Substitutions in an antibody Fv modelled against UPF0303 protein CO731_02042

Target sequence: MAAAEDLDKIAEQEDRLVFERFDEAVAFDIGAAIRARGLSENFPIIVYIRLWDRALFYCALPGSTVNNTEWARRKINVVRTFHRSSYRMVLQKSRTDRTFPVGDALPIDDYVLAGGGFPIRVKGVGVVGAIAVSGLPERQDHEVVVAALCAHLGIPGDELALPPVSSS

Starting Fv sequence: VH: QVQLVQSGAEVKKPGSSVKVSCKASGYTFTFFNMNWVRQAPGQGLEWMGEIDPESGSTYYNEKFKAKATITADKSTSTAYMELSSLRSEDTAVYYCARSDGEMRFVMAYWGQGTTVTVSS VL: DIQMTQSPSSLSASVGDRVTITCRASQDILMALNWYQQKPGKAPKLLIYYTNFLQSGVPSRFSGSGSGTDFTFTISSLQPEDIATYFCQQGYEKPWTFGGGTKVEIK

This is the structural model for those sequences.
Amino acid sequence: MAAAEDLDKIAEQEDRLVFERFDEAVAFDIGAAIRARGLSENFPIIVYIRLWDRALFYCALPGSTVNNTEWARRKINVVRTFHRSSYRMVLQKSRTDRTFPVGDALPIDDYVLAGGGFPIRVKGVGVVGAIAVSGLPERQDHEVVVAALCAHLGIPGDELALPPVSSS
Amino acid sequence: QVQLVQSGAEVKKPGSSVKVSCKASGYTFTFFNMNWVRQAPGQGLEWMGEIDPESGSTYYNEKFKAKATITADKSTSTAYMELSSLRSEDTAVYYCARSDGEMRFVMAYWGQGTTVTVSS
Amino acid sequence: DIQMTQSPSSLSASVGDRVTITCRASQDILMALNWYQQKPGKAPKLLIYYTNFLQSGVPSRFSGSGSGTDFTFTISSLQPEDIATYFCQQGYEKPWTFGGGTKVEIK
Repeated sequence: MAAAEDLDKIAEQEDRLVFERFDEAVAFDIGAAIRARGLSENFPIIVYIRLWDRALFYCALPGSTVNNTEWARRKINVVRTFHRSSYRMVLQKSRTDRTFPVGDALPIDDYVLAGGGFPIRVKGVGVVGAIAVSGLPERQDHEVVVAALCAHLGIPGDELALPPVSSS
Repeated sequence: QVQLVQSGAEVKKPGSSVKVSCKASGYTFTFFNMNWVRQAPGQGLEWMGEIDPESGSTYYNEKFKAKATITADKSTSTAYMELSSLRSEDTAVYYCARSDGEMRFVMAYWGQGTTVTVSS
Repeated sequence: DIQMTQSPSSLSASVGDRVTITCRASQDILMALNWYQQKPGKAPKLLIYYTNFLQSGVPSRFSGSGSGTDFTFTISSLQPEDIATYFCQQGYEKPWTFGGGTKVEIK
């Protein structure tokens, strides 16, 4: 129910959150914005932005741990392999153990089914890297990234936000 | 599916010790902290401490620091808690509980509990 | 240590009733509050984490709200299988601490 609505919106997010270009300055601006929000709202997160061949931005906020850095790395590997946000993969695979099926032949130490990783897609090029947040509930990790991408690209955040979580 | 299977009930005399085991399966053992939680008869829940099974690093609730020793064996995916110098007030059910990977304060999955009874 | 005060300590309600349990923290814990259900003779079961997120497989009649020091757990329509003791737990600062519990019974 909620998963199906989230999957539909995530597909829209991934289709629309596309850059004309992506470089070190863009990564810094997005990363710095997430850091500023995290400090203001006391998010115990890390932010990790990279191209496939190198890291472009990393910051750790108070309350985060080495565990968050490892999970961010694994989320980025999911994005690299599937060219989909890691939360989309969580919802599609629907597994409680946070691992991919054995048939996918992915090294267990390098991958995790957890939301918060998102593809950096460049128009005319494809997926060139990933951004990840780790330290909040996975749906919120995902939404922190999406909100920052919306703000950077000038898309109203409410157009691409996931549907509100119903109390019923 | 995630499973935490604890060792069986123990009846112990005051002054002795007991080692409770918690065998994990259905997930990557080193991804998640293991917690120990106690519940005395008719009482609420008390967090005793945790272990990061990757590093062996522990953190104890100060109330239990002199009483409990928490360890893990990653080759068998098993966490342990040893209680020393048992007294009648140590009579309780002891649970292991696996944390969430990102939010280590969330105890997402629980073992069935191990009853430890301390009587003369 | 952060003290968690849970009320009421027990309640009775009819099937279909809306049930509300509150939990107050001795200091600001932001959103770091979880809710557990414990049936007699069973281990606790996580229902809600980080104030208002439902654990997988938990029925939508369970919900949570609040922030800071004051938190609320709600069962929108009490069912017979909801007879249990409910505990809140803060995750802001170690040691993690639990509320005293609320025993829910059917009239």

The site spans helices bearing Asn67, Trp71, Lys75 and Gln140, a strand bearing Ser134, and loops bearing Asn42 and Pro137. All structures and outcomes here are model predictions, not experimental results. Numbering is sequential along each chain rather than by an antibody scheme. Binder residues are marked heavy-chain or light-chain; unmarked residues belong to the target. The starting Fv is the initial running best.

1. Heavy-chain F31W enlarges a CDR-H1 ring lying against Trp71, Arg74, Ile108 and Val112. Heavy-chain E102S removes a CDR-H3 carboxylate that pairs with Lys75, hydrogen-bonds to Ser134 and sits near Trp71 and Asp141. Predicted binding falls sharply, and no reliable pose emerges. Losing the salt bridge may contribute, as may crowding by the larger ring.

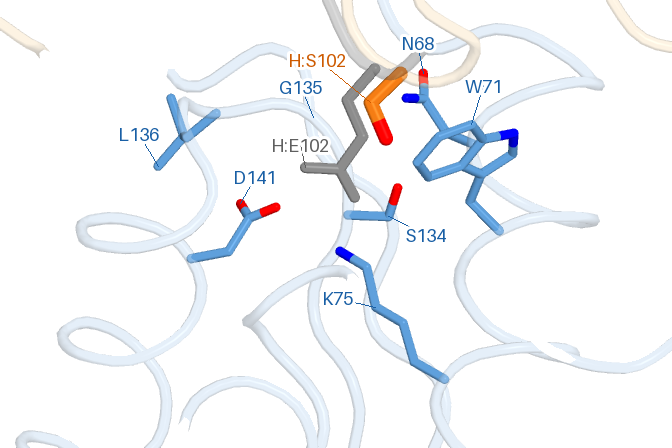
Heavy-chain E102S near Trp71, Lys75 and Ser134, with the old side chain gray, the new one orange and target residues blue. Throughout, dashed lines are the polar contacts of just the one model drawn; a bond that most other predictions lack is treated as absent in the text.

2. Heavy-chain E102H replaces the same carboxylate with an imidazole, while heavy-chain Y109F alters a residue with no stable target contact. This form is predicted to grip less tightly. Its placement is uncertain, but histidine is probably a poor partner for the positive Lys75.

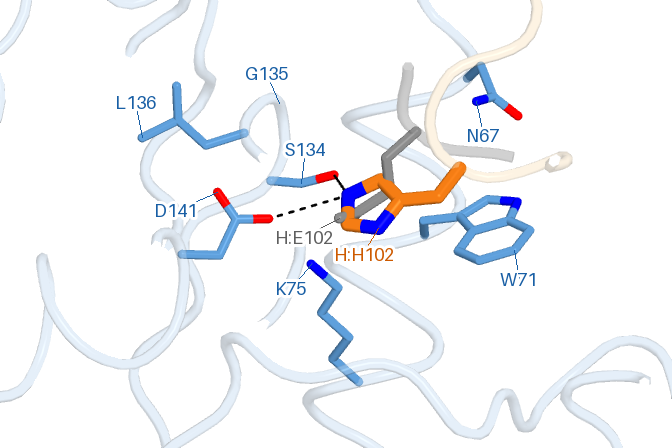
Heavy-chain E102H near Trp71, Lys75 and Asp141.

3. Light-chain F53Y adds a hydroxyl to a CDR-L2 ring resting on Pro137 and Gln140, and heavy-chain Y109H changes the non-contacting tyrosine. The complex is expected to form less readily. The model settles on no pose, and the contacts do not explain the decline.

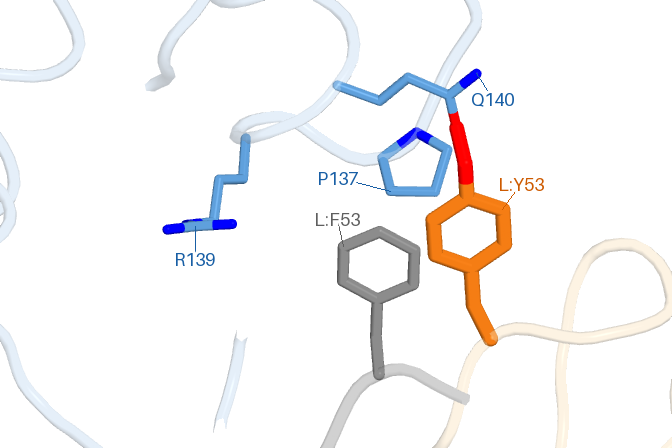
Light-chain F53Y near Pro137, Arg139 and Gln140.

4. Heavy-chain G26V adds bulk to a residue that grazes Asp97, and heavy-chain E102Y puts an aromatic ring in place of Lys75's partner. The target is predicted to be engaged worse than by the running best. No dependable pose results; tyrosine cannot keep the salt bridge, and valine may strain CDR-H1.

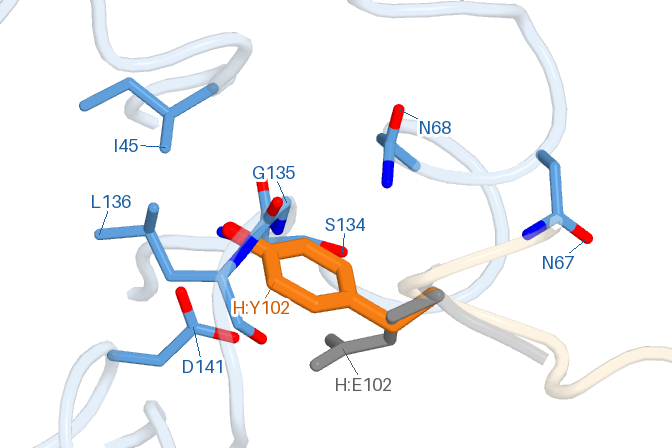
Heavy-chain E102Y overlaid on the earlier pose, near Asn68, Ser134 and Asp141.

5. Heavy-chain F31N removes the ring beside Trp71 and Val112, and heavy-chain G101N replaces a glycine that makes a backbone hydrogen bond with Asn67. Modelled binding trails that of the running best, with the pose unresolved. Asparagine offers less nonpolar surface than phenylalanine and less backbone freedom than glycine, and either loss could matter.

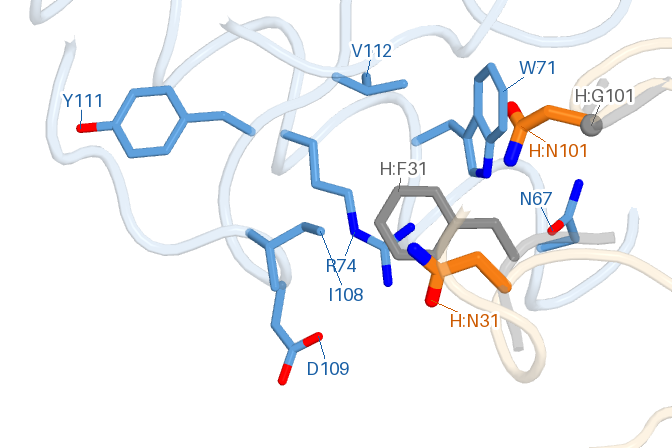
Heavy-chain F31N and G101N overlaid on the earlier pose, near Asn67, Trp71 and Val112.

6. Light-chain Y49R replaces a framework ring lying on Pro137, and heavy-chain Y109W enlarges a residue without steady target contact. The pair is predicted to harm binding and yields no trustworthy pose. Proline packs well against aromatic faces, which a flexible, charged arginine may imitate poorly.

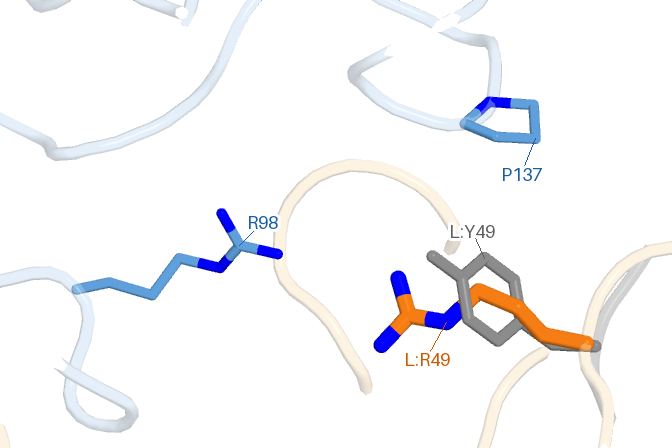
Light-chain Y49R overlaid on the earlier pose, near Arg98 and Pro137.

7. Heavy-chain E102D shortens the acid facing Lys75, and heavy-chain R104Y replaces an arginine that lies against and hydrogen-bonds to Asn67. Computed binding goes down, and the placement is uncertain. Since the acid's charge is kept, losing arginine's hydrogen-bond donors is a plausible cause.

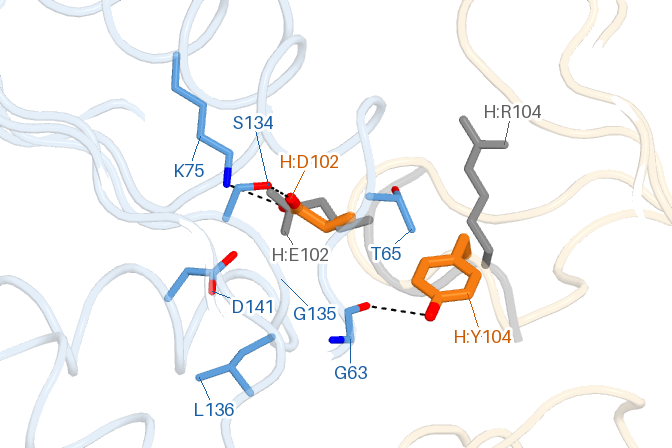
Heavy-chain E102D and R104Y near Thr65, Lys75 and Ser134.

8. Light-chain M31H and N52D change CDR-L1 and CDR-L2 residues that do not consistently touch the target. The predicted grip loosens. No clear pose is found, and direct contacts offer no explanation.

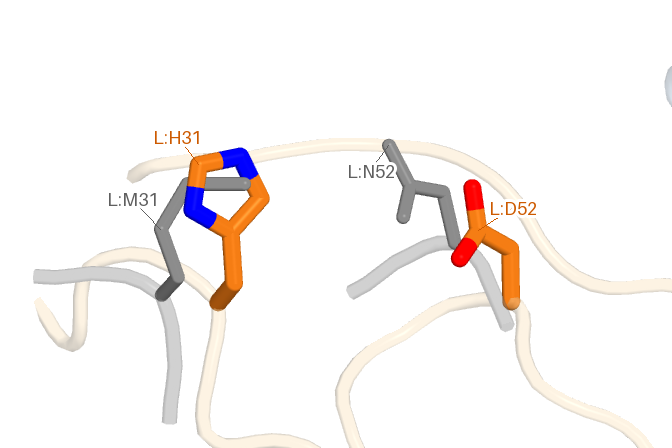
Light-chain M31H and N52D, with no target residue close enough to draw.

9. Light-chain A32H enlarges a CDR-L1 residue with no stable contact, and light-chain F53Y again modifies the ring on Pro137 and Gln140. The complex is expected to form more readily, and this mutant becomes the running best. The histidine just brushes Pro44 and Gly63, while the tyrosine keeps only the Pro137 contact. These modest contacts hardly explain the gain, although the contrast with mutant 3 suggests that the tyrosine's companion substitution matters.

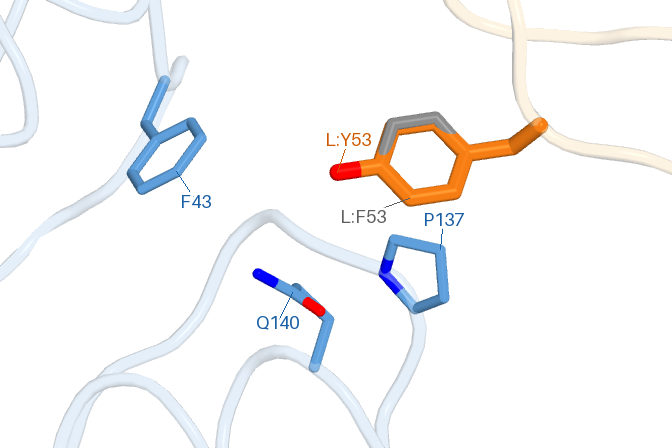
Light-chain F53Y near Phe43, Pro137 and Gln140, with the old binder overlaid on the new pose.

10. Heavy-chain G101D replaces the glycine bonded to Asn67. Heavy-chain E102D shortens the glutamate, which now bonds to Asn68 and Gly135 as well as Lys75 and Ser134. Predicted engagement is far worse than for the running best, with no credible pose. As in mutant 5, a side chain may distort the loop at the glycine, and adjacent acids may also repel each other.

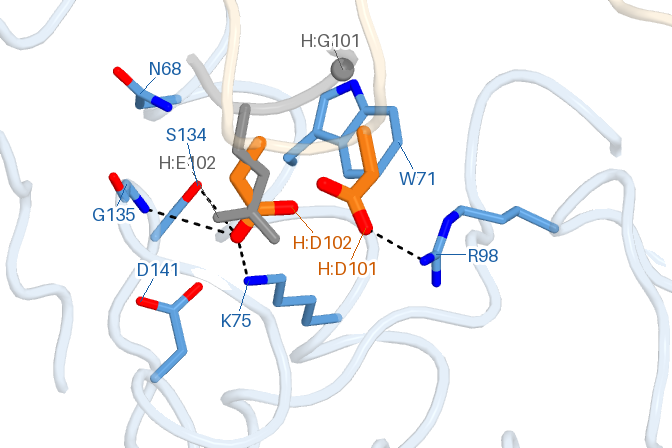
Heavy-chain G101D and E102D near Asn68, Lys75 and Asp141.

11. Heavy-chain M103A trims a side chain lying on Leu136 and Pro137, and heavy-chain F105W enlarges a ring without steady contact. Modelled binding surpasses that of the running best, and both substitutions are carried forward. Alanine keeps methionine's contacts, and tryptophan reaches Pro137. The pose shifts: heavy-chain Phe31 gains backbone hydrogen bonds with Asn67 and Trp71, and heavy-chain Phe32 meets the target's Arg98. Light-chain Tyr50 loses Asn42 and Pro44, and light-chain Tyr53 leaves Pro137. Redistributing bulk probably lets CDR-H3 seat more closely.

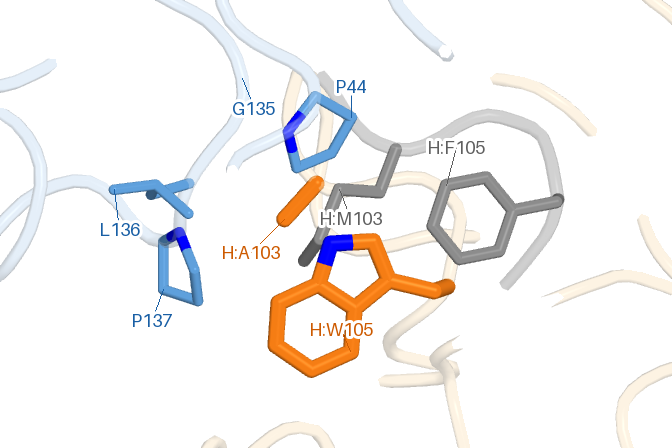
Heavy-chain M103A and F105W near Leu136 and Pro137.

12. Heavy-chain D52N neutralizes a CDR-H2 residue with no stable target contact, and heavy-chain E102D again shortens Lys75's partner. The pair is predicted to be very harmful, leaving the pose undetermined. The contacts reveal no cause, though the CDR-H2 aspartate might support the loops indirectly.

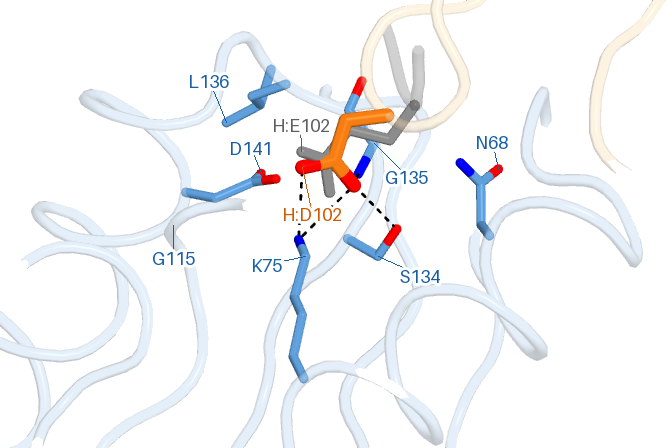
Heavy-chain E102D near Lys75, Ser134 and Asp141.

13. Heavy-chain F32K replaces a ring lying against Trp71 and the target's Arg98. Light-chain Y53F removes the hydroxyl from a tyrosine that now touches Gln140 and hydrogen-bonds to Glu143. Computed binding drops steeply, and no reliable pose remains. Lysine probably suffers beside the positive Arg98, and phenylalanine cannot supply the hydroxyl's bond.

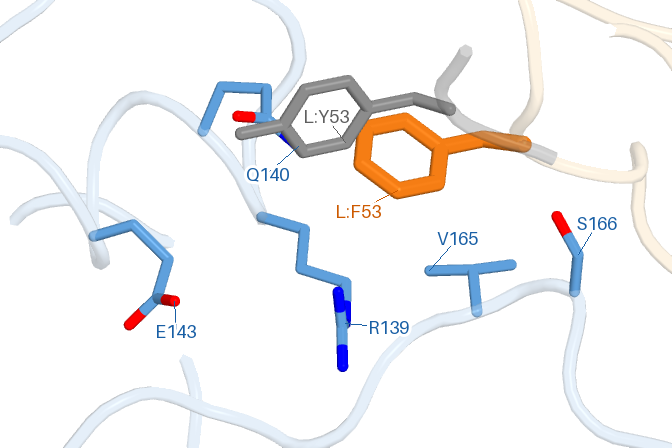
Light-chain Y53F near Gln140 and Glu143.

14. Heavy-chain A103M restores methionine at Leu136 and Pro137. Light-chain H32A removes a histidine that now hydrogen-bonds to the backbone of Glu41 and Asn42. This form is predicted to grip less tightly. Methionine keeps the same contacts, but the light-chain alanine makes no steady ones, and heavy-chain Phe31 loses its backbone hydrogen bonds. The histidine may anchor the interface's edge, and the longer methionine may hinder close seating.

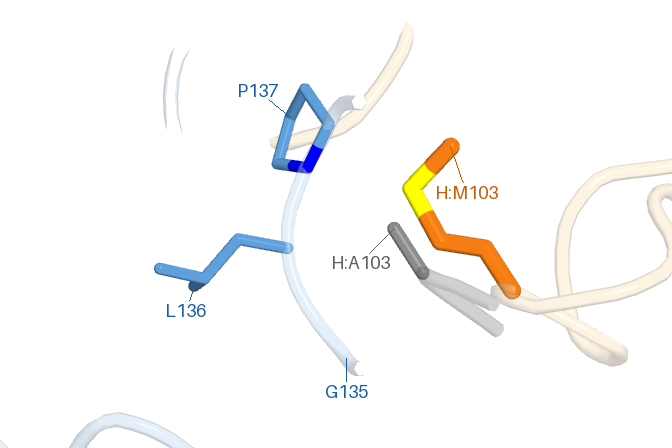
Heavy-chain A103M near Gly135, Leu136 and Pro137.

15. Heavy-chain D100G removes a salt bridge with the target's Arg98, and heavy-chain R104G removes hydrogen bonds to Thr65, Asn67, Asn68 and the Gly63 backbone. The complex is expected to form far less readily. Neither glycine holds a contact, heavy-chain Ala103 loses Leu136, and heavy-chain Phe31 loses its bond with Asn67. CDR-H3 probably loses both polar anchors and rigidity.

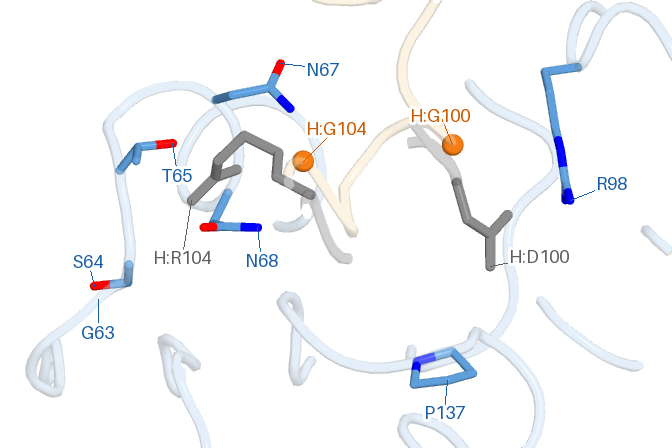
Heavy-chain D100G and R104G near Thr65, Asn68 and Arg98.

16. Heavy-chain N33F places a ring at a CDR-H1 position with no stable contact, and heavy-chain E102D shortens the acid paired with Lys75. The target is predicted to be engaged far better, making this mutant the running best. The phenylalanine lies against Asn67, and heavy-chain Phe31 gains Asp109. Aspartate keeps the Lys75, Ser134 and Asn68 interactions and hydrogen-bonds to the Gly135 backbone. Because E102D also appears in weaker mutants 7, 10 and 12, the added ring may be decisive, but neither substitution is tested alone.

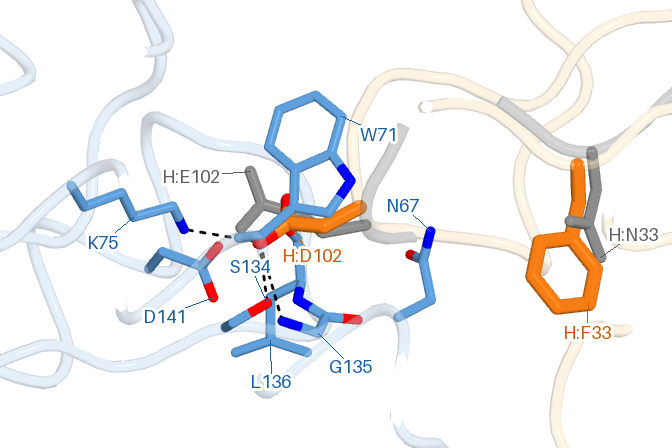
Heavy-chain N33F and E102D near Asn67, Trp71 and Lys75.

17. Heavy-chain D102G removes the acid bound to Lys75, Ser134 and Gly135, and light-chain Y53V replaces the tyrosine touching Gln140 and Glu143. Modelled binding falls far behind that of the running best, without a dependable pose. Glycine and valine cannot reproduce those polar side-chain interactions, which probably accounts for the loss.

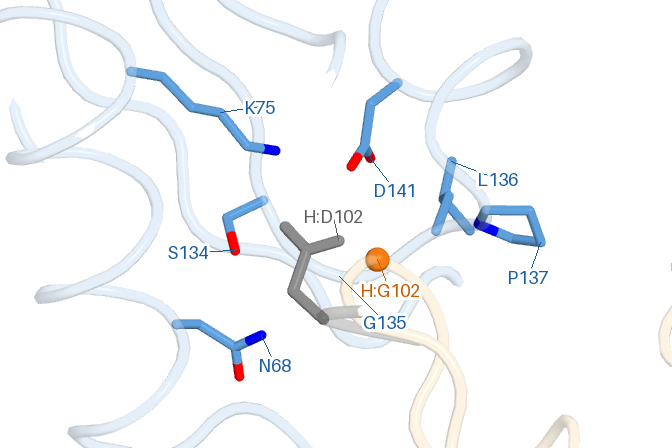
Heavy-chain D102G overlaid on the earlier pose, near Lys75, Ser134 and Gly135.

Mutant 16 is the best design overall, with a confidently modelled interface and far better predicted binding than the start. It carries heavy-chain N33F, E102D, M103A and F105W, and light-chain A32H and F53Y.

Final Fv sequence: VH: QVQLVQSGAEVKKPGSSVKVSCKASGYTFTFFFMNWVRQAPGQGLEWMGEIDPESGSTYYNEKFKAKATITADKSTSTAYMELSSLRSEDTAVYYCARSDGDARWVMAYWGQGTTVTVSS VL: DIQMTQSPSSLSASVGDRVTITCRASQDILMHLNWYQQKPGKAPKLLIYYTNYLQSGVPSRFSGSGSGTDFTFTISSLQPEDIATYFCQQGYEKPWTFGGGTKVEIK

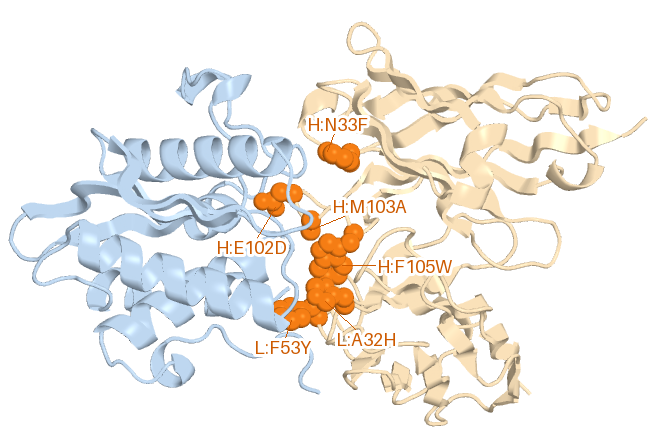
The final complex, with the target pale blue, the binder pale orange and side chains differing from the start as orange spheres.

Every mutant pairs two substitutions, so individual preferences remain inferences. The predictions favor a polar CDR-H3 core: an acid at heavy-chain 102 for Lys75 and Ser134, despite nearby Asp141; heavy-chain Asp100 for the target's Arg98; and heavy-chain Arg104 for Gly63, Thr65 and Asn68. Around it they favor aromatic rings at heavy-chain 31 to 33, covering Trp71, Val112 and Asn67. Leu136 and Pro137 suit a small residue at heavy-chain 103, with heavy-chain Trp105 and light-chain Tyr49 also on the proline. At the edges, the models favor hydrogen-bonding rings: light-chain His32 for the Glu41 and Asn42 backbone, and light-chain Tyr53 for Glu143.

The predictions argue against removing the charge at heavy-chain 102, replacing heavy-chain Gly101 or Arg104, or exchanging the interface rings for charged or small side chains. Residues without direct contacts also merit caution, since every mutant altering heavy-chain Asp52 or Tyr109 is predicted to bind worse.